Designing a minibinder for a SAV-6107-like HEPN domain

The target is a SAV-6107-like HEPN domain-containing protein from Corynebacterium.

Target sequence: MSSVISATTGTVMGAASHHGQGTKRVGSFLSAAESLLASASAHLGEGKCDLALEDAYRAALRVAGAVNASSPVIARRKRLPTSAWDKLSLTGEVGKGWAVQFKRYSALRGRVASGIVEHPPRADVVALLDLAYAFYDDAVFGPDGAAVA

Starting binder sequence: MIYKEKLAIAIKIYKELREEYEEVKEKSSSEGAKRRLEEIRKEAKSVREAIIKYIVLAMEALSQ

The two are predicted to dock like this:
Amino acid sequence: MSSVISATTGTVMGAASHHGQGTKRVGSFLSAAESLLASASAHLGEGKCDLALEDAYRAALRVAGAVNASSPVIARRKRLPTSAWDKLSLTGEVGKGWAVQFKRYSALRGRVASGIVEHPPRADVVALLDLAYAFYDDAVFGPDGAAVA
Amino acid sequence: MIYKEKLAIAIKIYKELREEYEEVKEKSSSEGAKRRLEEIRKEAKSVREAIIKYIVLAMEALSQ
Repeated sequence: MSSVISATTGTVMGAASHHGQGTKRVGSFLSAAESLLASASAHLGEGKCDLALEDAYRAALRVAGAVNASSPVIARRKRLPTSAWDKLSLTGEVGKGWAVQFKRYSALRGRVASGIVEHPPRADVVALLDLAYAFYDDAVFGPDGAAVA
Repeated sequence: MIYKEKLAIAIKIYKELREEYEEVKEKSSSEGAKRRLEEIRKEAKSVREAIIKYIVLAMEALSQ
């Protein structure tokens, strides 16, 4: 079990187990998130808002996966909710703050995926992507994850 | 338009900054490494902001 701070971004000072298992799993989540952010950005640049929304939301889920995978609170729990956002909320106040913001997009994603909404509003998709990038940035570069600053 | 090209470049730069960040953090905890990590963090924030800016501009160009 690893915290986001000690395992996720390859901290050299981390425990030995981080190099073998925790680092690889967290790194895999974050690599997938970066790819999805890039894809979402390209889709939005082409006006493909439905595809961008899905990739941006999935990117945020991958970042949540990385945070949850490195959380000692998650690792110690006997029972866990199935929702990535509910898990993220358990990691602490910072994770709860992100989870609340992203849960607001769950309904829009559902309506787009079901075809009820064919063209999600551009502004909503840009806002979601901006939020997903900010979450990714916090998980990889952020103040809590920053080396020493 | 040129915003799509600028967007593609910014996306690539952001990926390269993330890769460098992980590499530096993994290899060293020196004072120099810590300063470089902070520089990368600031650069990545700037590039992320540019990505959003170019997306908005590209979308505006498509609407007009």

All structures and outcomes here are computed predictions, with no binding measurements behind them.

Problem. The first candidate has valine in place of Glu22, a residue in the binder's first helix with no stable target contact. How does it compare with the starting design, our initial parent sequence?

Solution. The mutation is predicted to be neutral, and the parent stays. Valine makes no lasting contact either, which probably explains why removing the charge matters little.

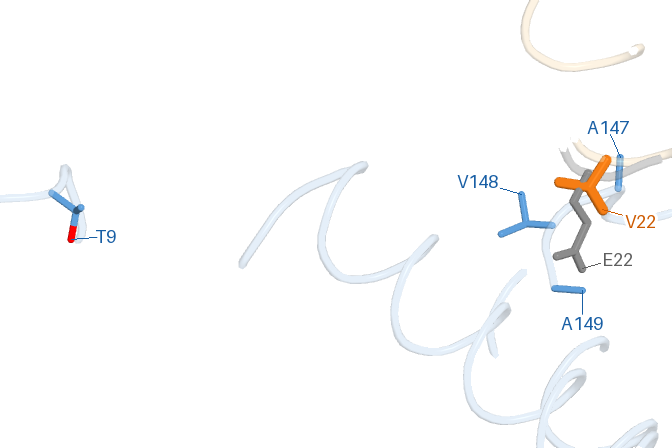
Valine in place of Glu22 near target Ala147, Val148 and Ala149, with the old side chain gray, the new one orange and target residues blue. The close-ups each come from a single predicted structure, whose polar contacts are dashed; only those that persist from model to model count as bonds in the text.

Problem. In the second helix, Ile52 rests against target Leu129 and Asp130, while Val56 grazes target Val126. What follows from methionine in place of Ile52 and isoleucine in place of Val56?

Solution. The modelled interface improves, and this candidate becomes the parent sequence. Met52 keeps both neighbors and also reaches target Val126, whereas Ile56 has no consistent partner. Binder Arg18 trades a hydrogen bond to target Tyr136 for contact with Val140. Methionine's longer reach may help, though the mutations are not tested separately.

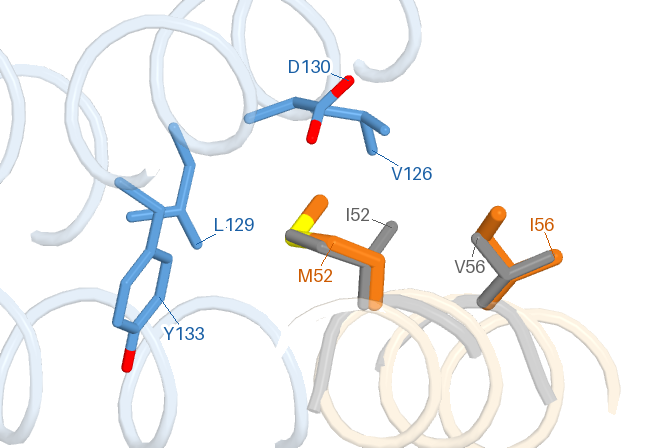
Methionine at 52 and isoleucine at 56, with target Val126, Leu129 and Asp130.

Problem. Binder Ala58 lies against target Gly45. What does arginine in place of Ala58 do?

Solution. The modelled interface is essentially unchanged, so alanine stays. Arginine keeps the contact and hydrogen-bonds to the backbone of target Gly45, perhaps gaining only enough to pay for restraining a flexible side chain.

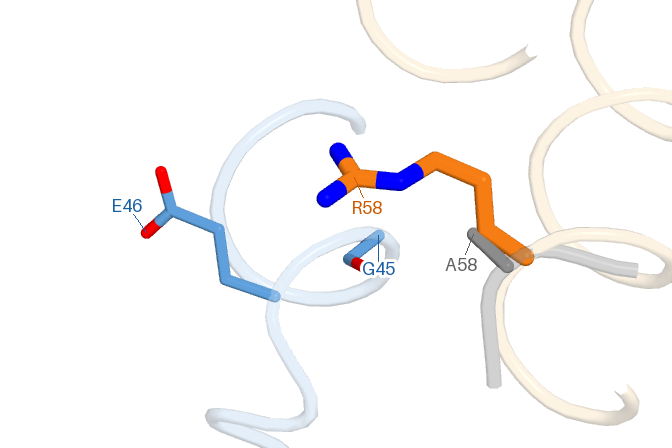
Arginine in place of Ala58, beside target Gly45 and Glu46.

Problem. Binder Leu7 touches target Ser41, and binder Arg41 lies against target Phe141 and hydrogen-bonds to its backbone. How does a candidate fare with arginine in place of Leu7 and leucine in place of Arg41?

Solution. The pair is predicted to be severely damaging and is dropped. Both new residues keep their neighbors, but leucine cannot make the hydrogen bond. Binder Ile11 also loses target Ser41, and binder Arg48 fits less closely against target Asp137. The helices may sit less well, but neither mutation can be singled out.

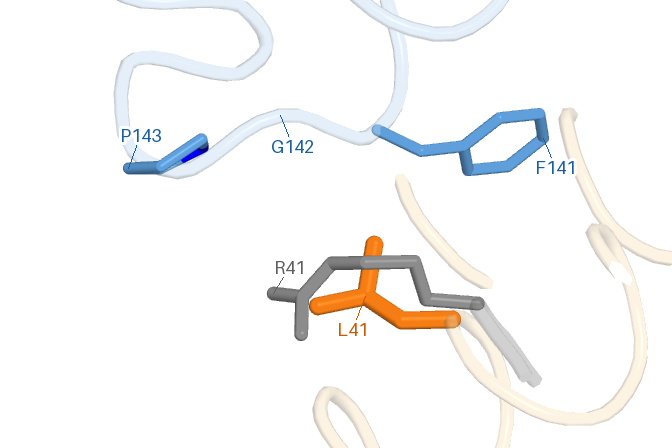
Leucine in place of Arg41, with target Phe141, Gly142 and Pro143.

Problem. Binder Arg18 forms a salt bridge with target Glu34 and touches Val140 and Phe141, while binder Ile56 has no regular partner. What about leucine in place of Arg18 with asparagine in place of Ile56?

Solution. The modelled interface deteriorates, and the parent stands. Leu18 meets target Tyr136 and Phe141, and Asn56 only brushes Val126. Losing the salt bridge is a plausible cause, along with binder Tyr21 losing its hydrogen bond to target Phe141.

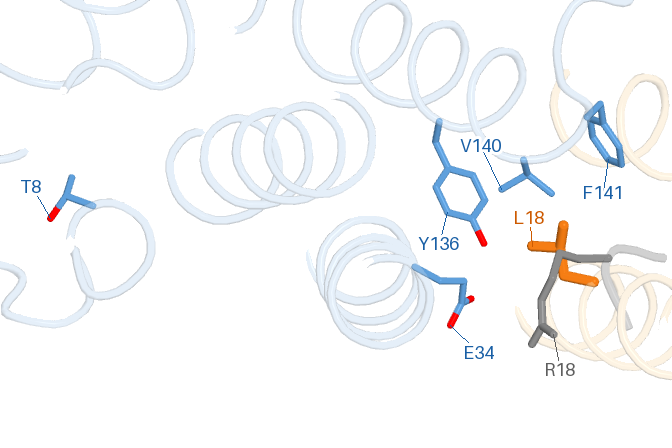
Leucine in place of Arg18, with target Glu34, Tyr136, Val140 and Phe141.

Problem. Near the binder's C-terminus, Leu62 leans on target Glu46. What is the effect of lysine in place of Leu62?

Solution. Lysine is predicted to be tolerated without benefit and is not kept. It touches target Glu46 but forms no salt bridge there. Binder Arg41 gains polar contacts with target residues 142 to 144, yet these bring no overall advantage.

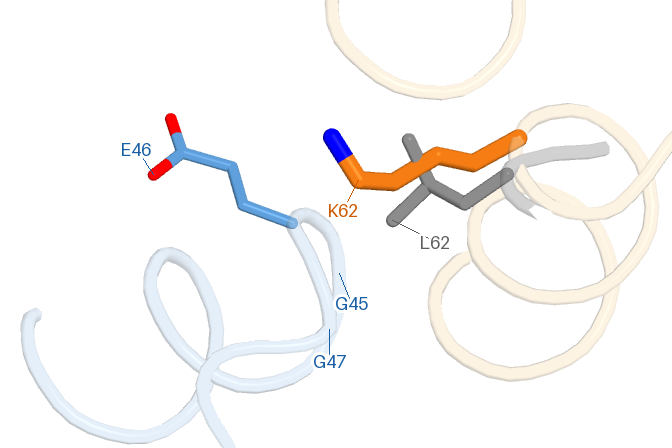
Lysine in place of Leu62, beside target Gly45, Glu46 and Gly47.

Problem. Binder Met52 spans target Val126, Leu129 and Asp130, and binder Met59 touches target Leu44 and Arg122. What happens with tryptophan in place of Met52 and leucine in place of Met59?

Solution. The modelled interface deteriorates sharply, and the candidate is discarded. The binder can no longer be placed reliably, so its contacts are unknown. A bulky, rigid tryptophan may not fit where methionine bends, though Leu59 could contribute.

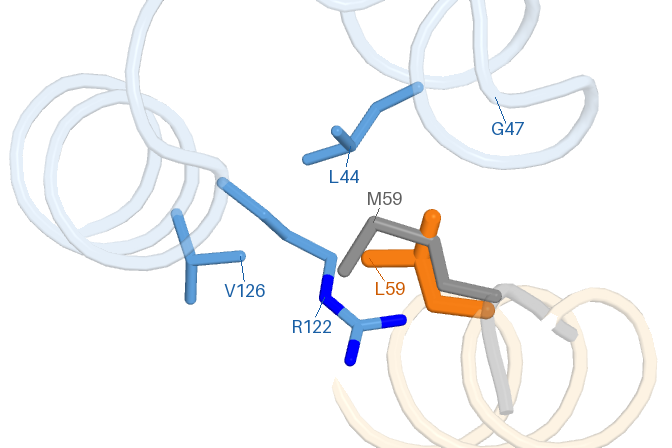
Leucine in place of Met59, with target Leu44, Arg122 and Val126.

Problem. Binder Arg41 both touches target Phe141 and hydrogen-bonds to its backbone. What does serine in place of Arg41 do on its own?

Solution. The prediction hardly moves, and arginine stays. Serine only skims target Phe141, so arginine's contacts appear dispensable. The earlier failure with Leu41 therefore probably reflects Arg7 or leucine itself more than the missing hydrogen bond.

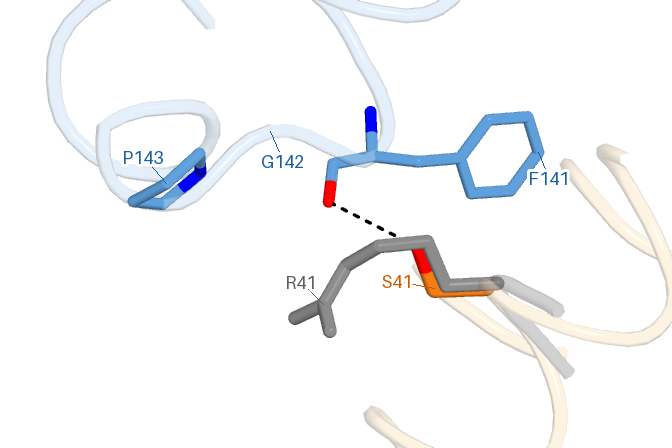
Serine in place of Arg41, with target Phe141, Gly142 and Pro143.

Problem. Midway along the second helix, Arg48 rests against target Tyr133 and forms a salt bridge with Asp137. How does glutamate in place of Arg48 fare?

Solution. This mutation is predicted to be highly damaging and is rejected. No trustworthy binding arrangement emerges. Reversing the charge probably replaces attraction to target Asp137 with repulsion, while removing the long side chain that covered Tyr133.

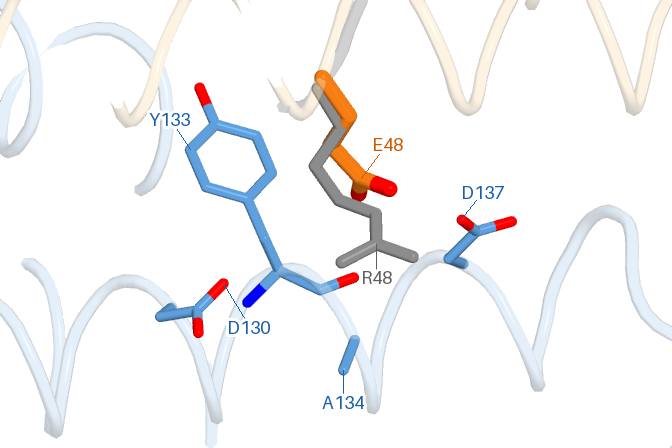
Glutamate in place of Arg48, overlaid on the parent's pose, with target Asp130, Tyr133 and Asp137.

Problem. Binder Ile55 sits against target Ser41 and Leu44. What comes of alanine in place of Ile55?

Solution. Alanine is predicted to be advantageous and joins the parent sequence. It touches only target Leu44, but binder Ile56 now reaches target Val126, binder Glu60 meets target Arg122, and binder Lys45 forms a salt bridge with target Asp144. The smaller side chain may let the helix settle closer.

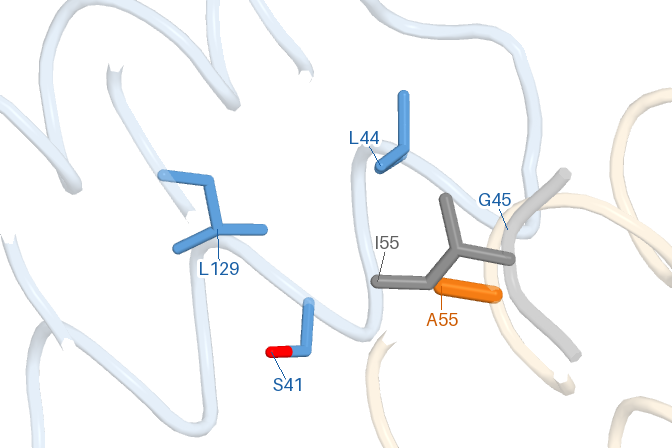
Alanine in place of Ile55, with target Ser41, Leu44 and Leu129.

Problem. Binder Arg18 pairs with target Glu34 and touches Val140 and Phe141, while binder Ile51 lies on target Tyr133. What is the result of methionine in place of Arg18 and serine in place of Ile51?

Solution. The modelled interface deteriorates greatly, so neither is kept. Met18 touches target Tyr136, Val140 and Phe141 but cannot form the salt bridge, and Ser51 scarcely reaches Tyr133. Losing a charge pair and hydrophobic cover together probably explains the decline.

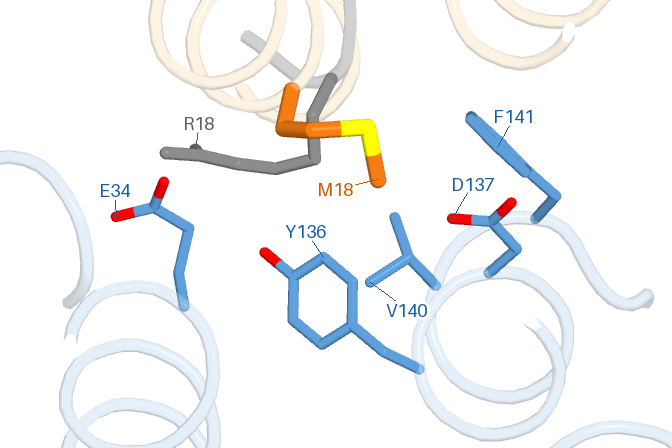
Methionine in place of Arg18, with target Glu34, Tyr136, Val140 and Phe141.

Problem. Binder Arg41 hydrogen-bonds to the target backbone from Phe141 to Pro143, and binder Ala44 touches target Phe141. Binder Arg48 and Glu60 pair with target Asp137 and Arg122, respectively. What happens with lysine in place of Arg41, glycine in place of Ala44, alanine in place of Arg48 and methionine in place of Glu60?

Solution. The combination is predicted to be very damaging, and the parent remains. The binder's position becomes uncertain. Losing Arg48 is a likely contributor, given the glutamate result, but glycine may also loosen the helix, and Met60 removes another salt bridge.

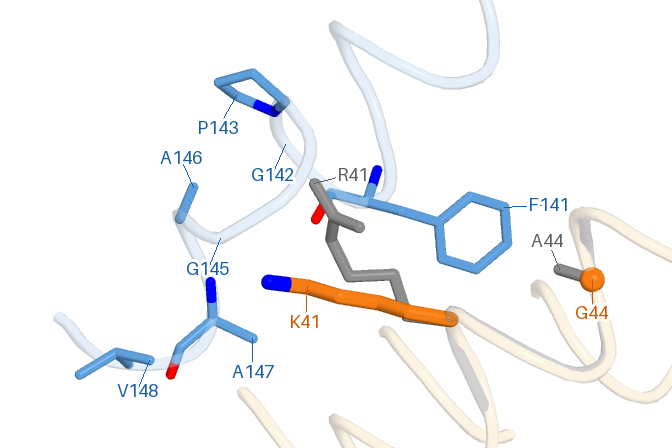
Lysine at 41 and glycine at 44, overlaid on the parent's pose, with target Phe141, Gly142 and Pro143.

Problem. Binder Tyr14 touches target Tyr133, Tyr136 and Phe141. Binder Met59 touches target Leu44, Gly45, Gly47 and Arg122, while binder Glu22 and Glu26 lack stable partners. How does a candidate fare with lysine in place of Tyr14, valine in place of Glu22, serine in place of Glu26 and alanine in place of Met59?

Solution. The modelled interface improves, and all four mutations enter the parent sequence. Lys14 keeps target Tyr133 and adds a salt bridge with Asp137. Ala59 retains a backbone hydrogen bond with target Gly45, while Val22 and Ser26 make no lasting contact. A more positive binder may suit this acidic surface, although no single mutation can take the credit.

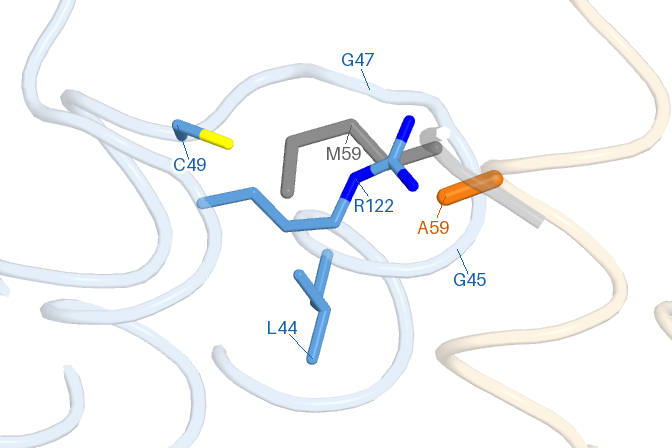
Alanine in place of Met59, with target Leu44, Gly45, Gly47 and Arg122.

Problem. Binder Lys15 touches target Glu34, and binder Val22 has no partner. Binder Tyr21 and Ile40 touch target Phe141, with Tyr21 also hydrogen-bonding to its backbone. What follows from histidine in place of Lys15, methionine in place of Tyr21, leucine in place of Val22 and valine in place of Ile40?

Solution. The set is predicted to be damaging and is left behind. His15 hydrogen-bonds to target Glu34, and Leu22 reaches target Val148 and Ala149. Met21 and Val40 still touch target Phe141, but the hydrogen bond and binder Arg18's contact there disappear. A poorer fit around that ring may outweigh the gains.

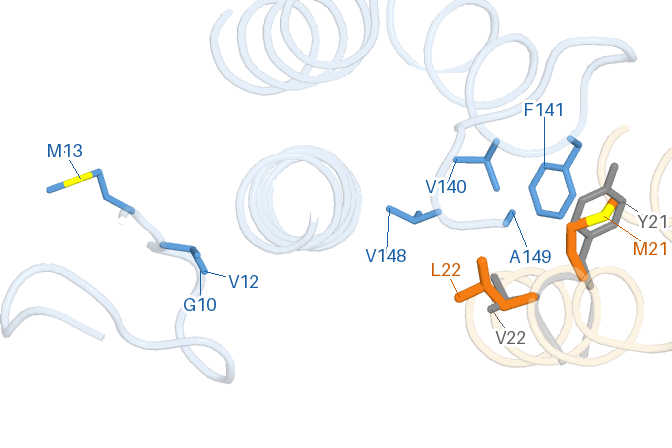
Methionine at 21 and leucine at 22, with target Phe141, Val148 and Ala149.

Problem. Binder Tyr21 offers target Phe141 both a ring and a hydrogen-bonding hydroxyl. What does phenylalanine in place of Tyr21 do?

Solution. It is predicted to be tolerated, with no gain, so tyrosine stays. The ring contact survives without the hydrogen bond, suggesting that the hydroxyl adds little.

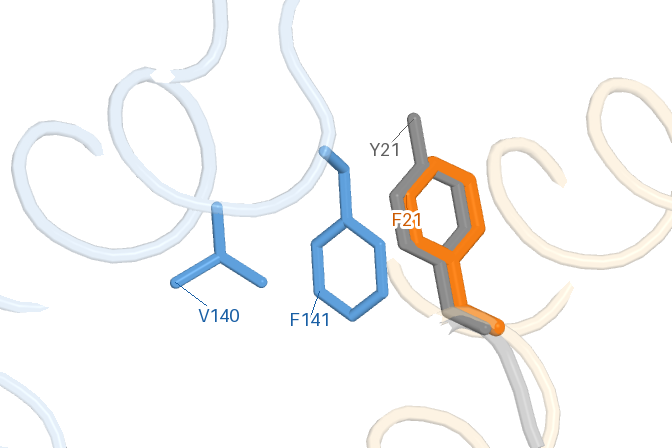
Phenylalanine in place of Tyr21, beside target Val140 and Phe141.

Problem. Binder Lys14 lies against target Tyr133 and pairs with Asp137. How does glutamine in place of Lys14 compare?

Solution. The modelled interface deteriorates markedly, and lysine is retained. Glutamine makes only glancing contact with target Glu34, Tyr136, Asp137 and Phe141. It probably fails because it supplies neither lysine's charge nor the broad aromatic surface of the original tyrosine.

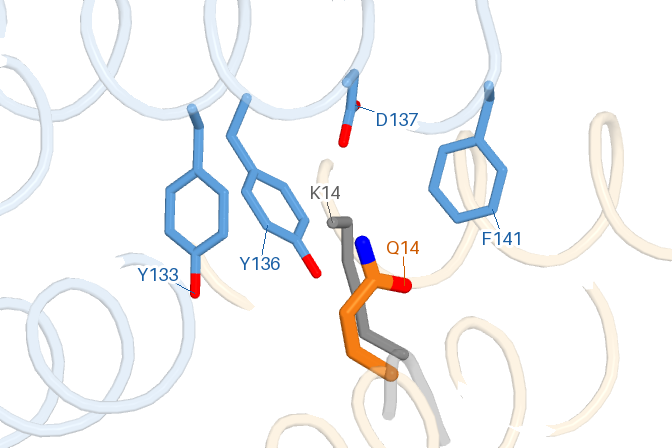
Glutamine in place of Lys14, with target Tyr133, Tyr136, Asp137 and Phe141.

Problem. Binder Leu7 touches target Ser41, binder Arg18 pairs with target Glu34, and binder Met52 and Ile56 both reach target Val126. What comes of arginine in place of Leu7, serine in place of Arg18, leucine in place of Met52 and threonine in place of Ile56?

Solution. Together they are predicted to be damaging, and none is carried forward. Arg7 hydrogen-bonds to target Ser41 and touches Ala42, but Ser18 lacks the salt bridge. Leu52 falls short of target Val126, which Thr56 only grazes. These losses plausibly outweigh the new bond.

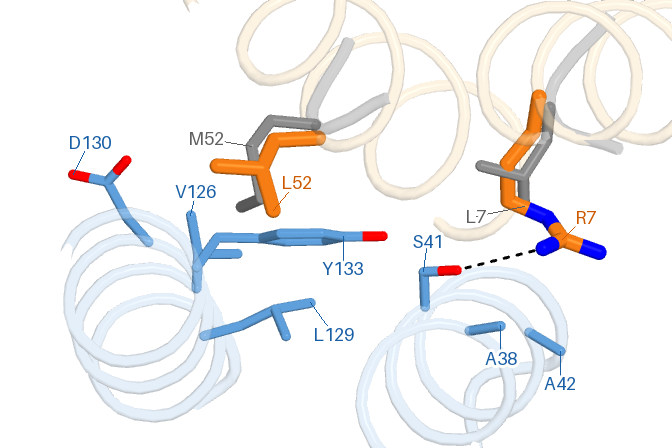
Leucine at 52 and arginine at 7, with target Ser41, Ala42, Val126, Leu129 and Asp130.

Problem. Binder Lys14 contacts target Tyr133 and Asp137, while binder Glu60 now just brushes target Arg122. What happens with glutamate in place of Lys14 and glutamine in place of Glu60?

Solution. A steep deterioration of the modelled interface leaves the parent in place. Glu14 loses the salt bridge and sits near the like charge of target Glu34, while Gln60 remains marginal. Position 14 is the likelier cause, since removing its charge alone is already harmful.

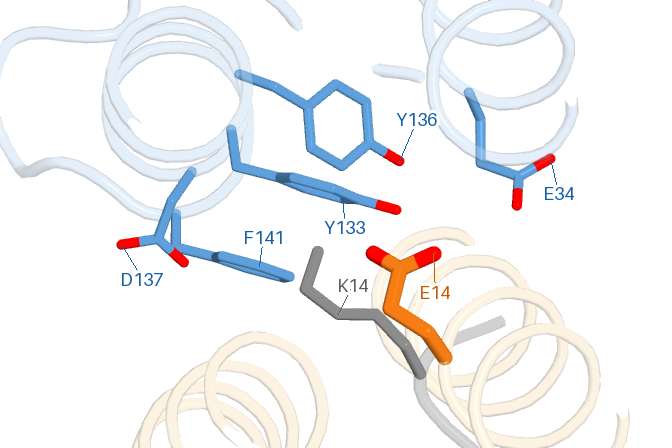
Glutamate in place of Lys14, with target Glu34, Tyr133 and Asp137.

The best design overall is this parent, which carries Lys14, Val22, Ser26, Met52, Ala55, Ile56 and Ala59. Its modelled interface is confidently placed and far better than the starting one.

Final binder sequence: MIYKEKLAIAIKIKKELREEYVEVKSKSSSEGAKRRLEEIRKEAKSVREAIMKYAILAAEALSQ

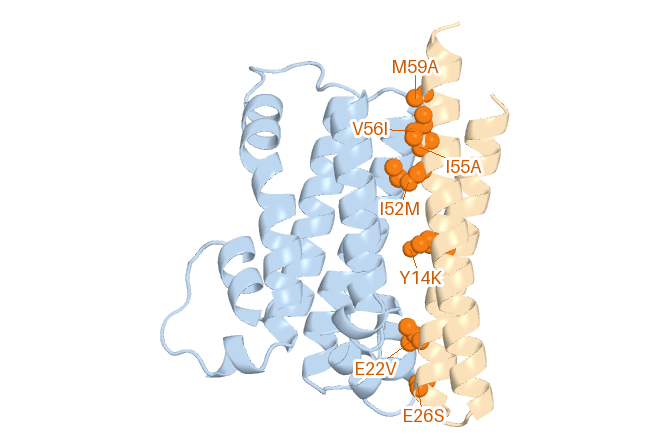
The final complex, with the target pale blue, the binder pale orange and side chains that differ from the start as orange spheres.

The predictions favor positive charge facing the target's acidic residues: binder Lys14 and Arg48 toward Asp137, and binder Arg18 toward Glu34. Single mutations support this at 14 and 48, while the evidence at 18 comes only from combinations.

They also favor hydrophobic cover, with binder Ile51 on target Tyr133, an aromatic ring at binder position 21 against target Phe141, and flexible Met52 across target Val126, Leu129 and Asp130. Near target Leu44 and Gly45, alanine is preferred to isoleucine at binder position 55 and suffices at 58 and 59. Binder positions 22 and 62 appear more forgiving, and 41 accepts serine.

The predictions argue against acidic residues at binder positions 14 and 48, and against glutamine at 14. With less certainty, they also discourage removing Arg18, or placing arginine at 7, serine at 51 or tryptophan at 52.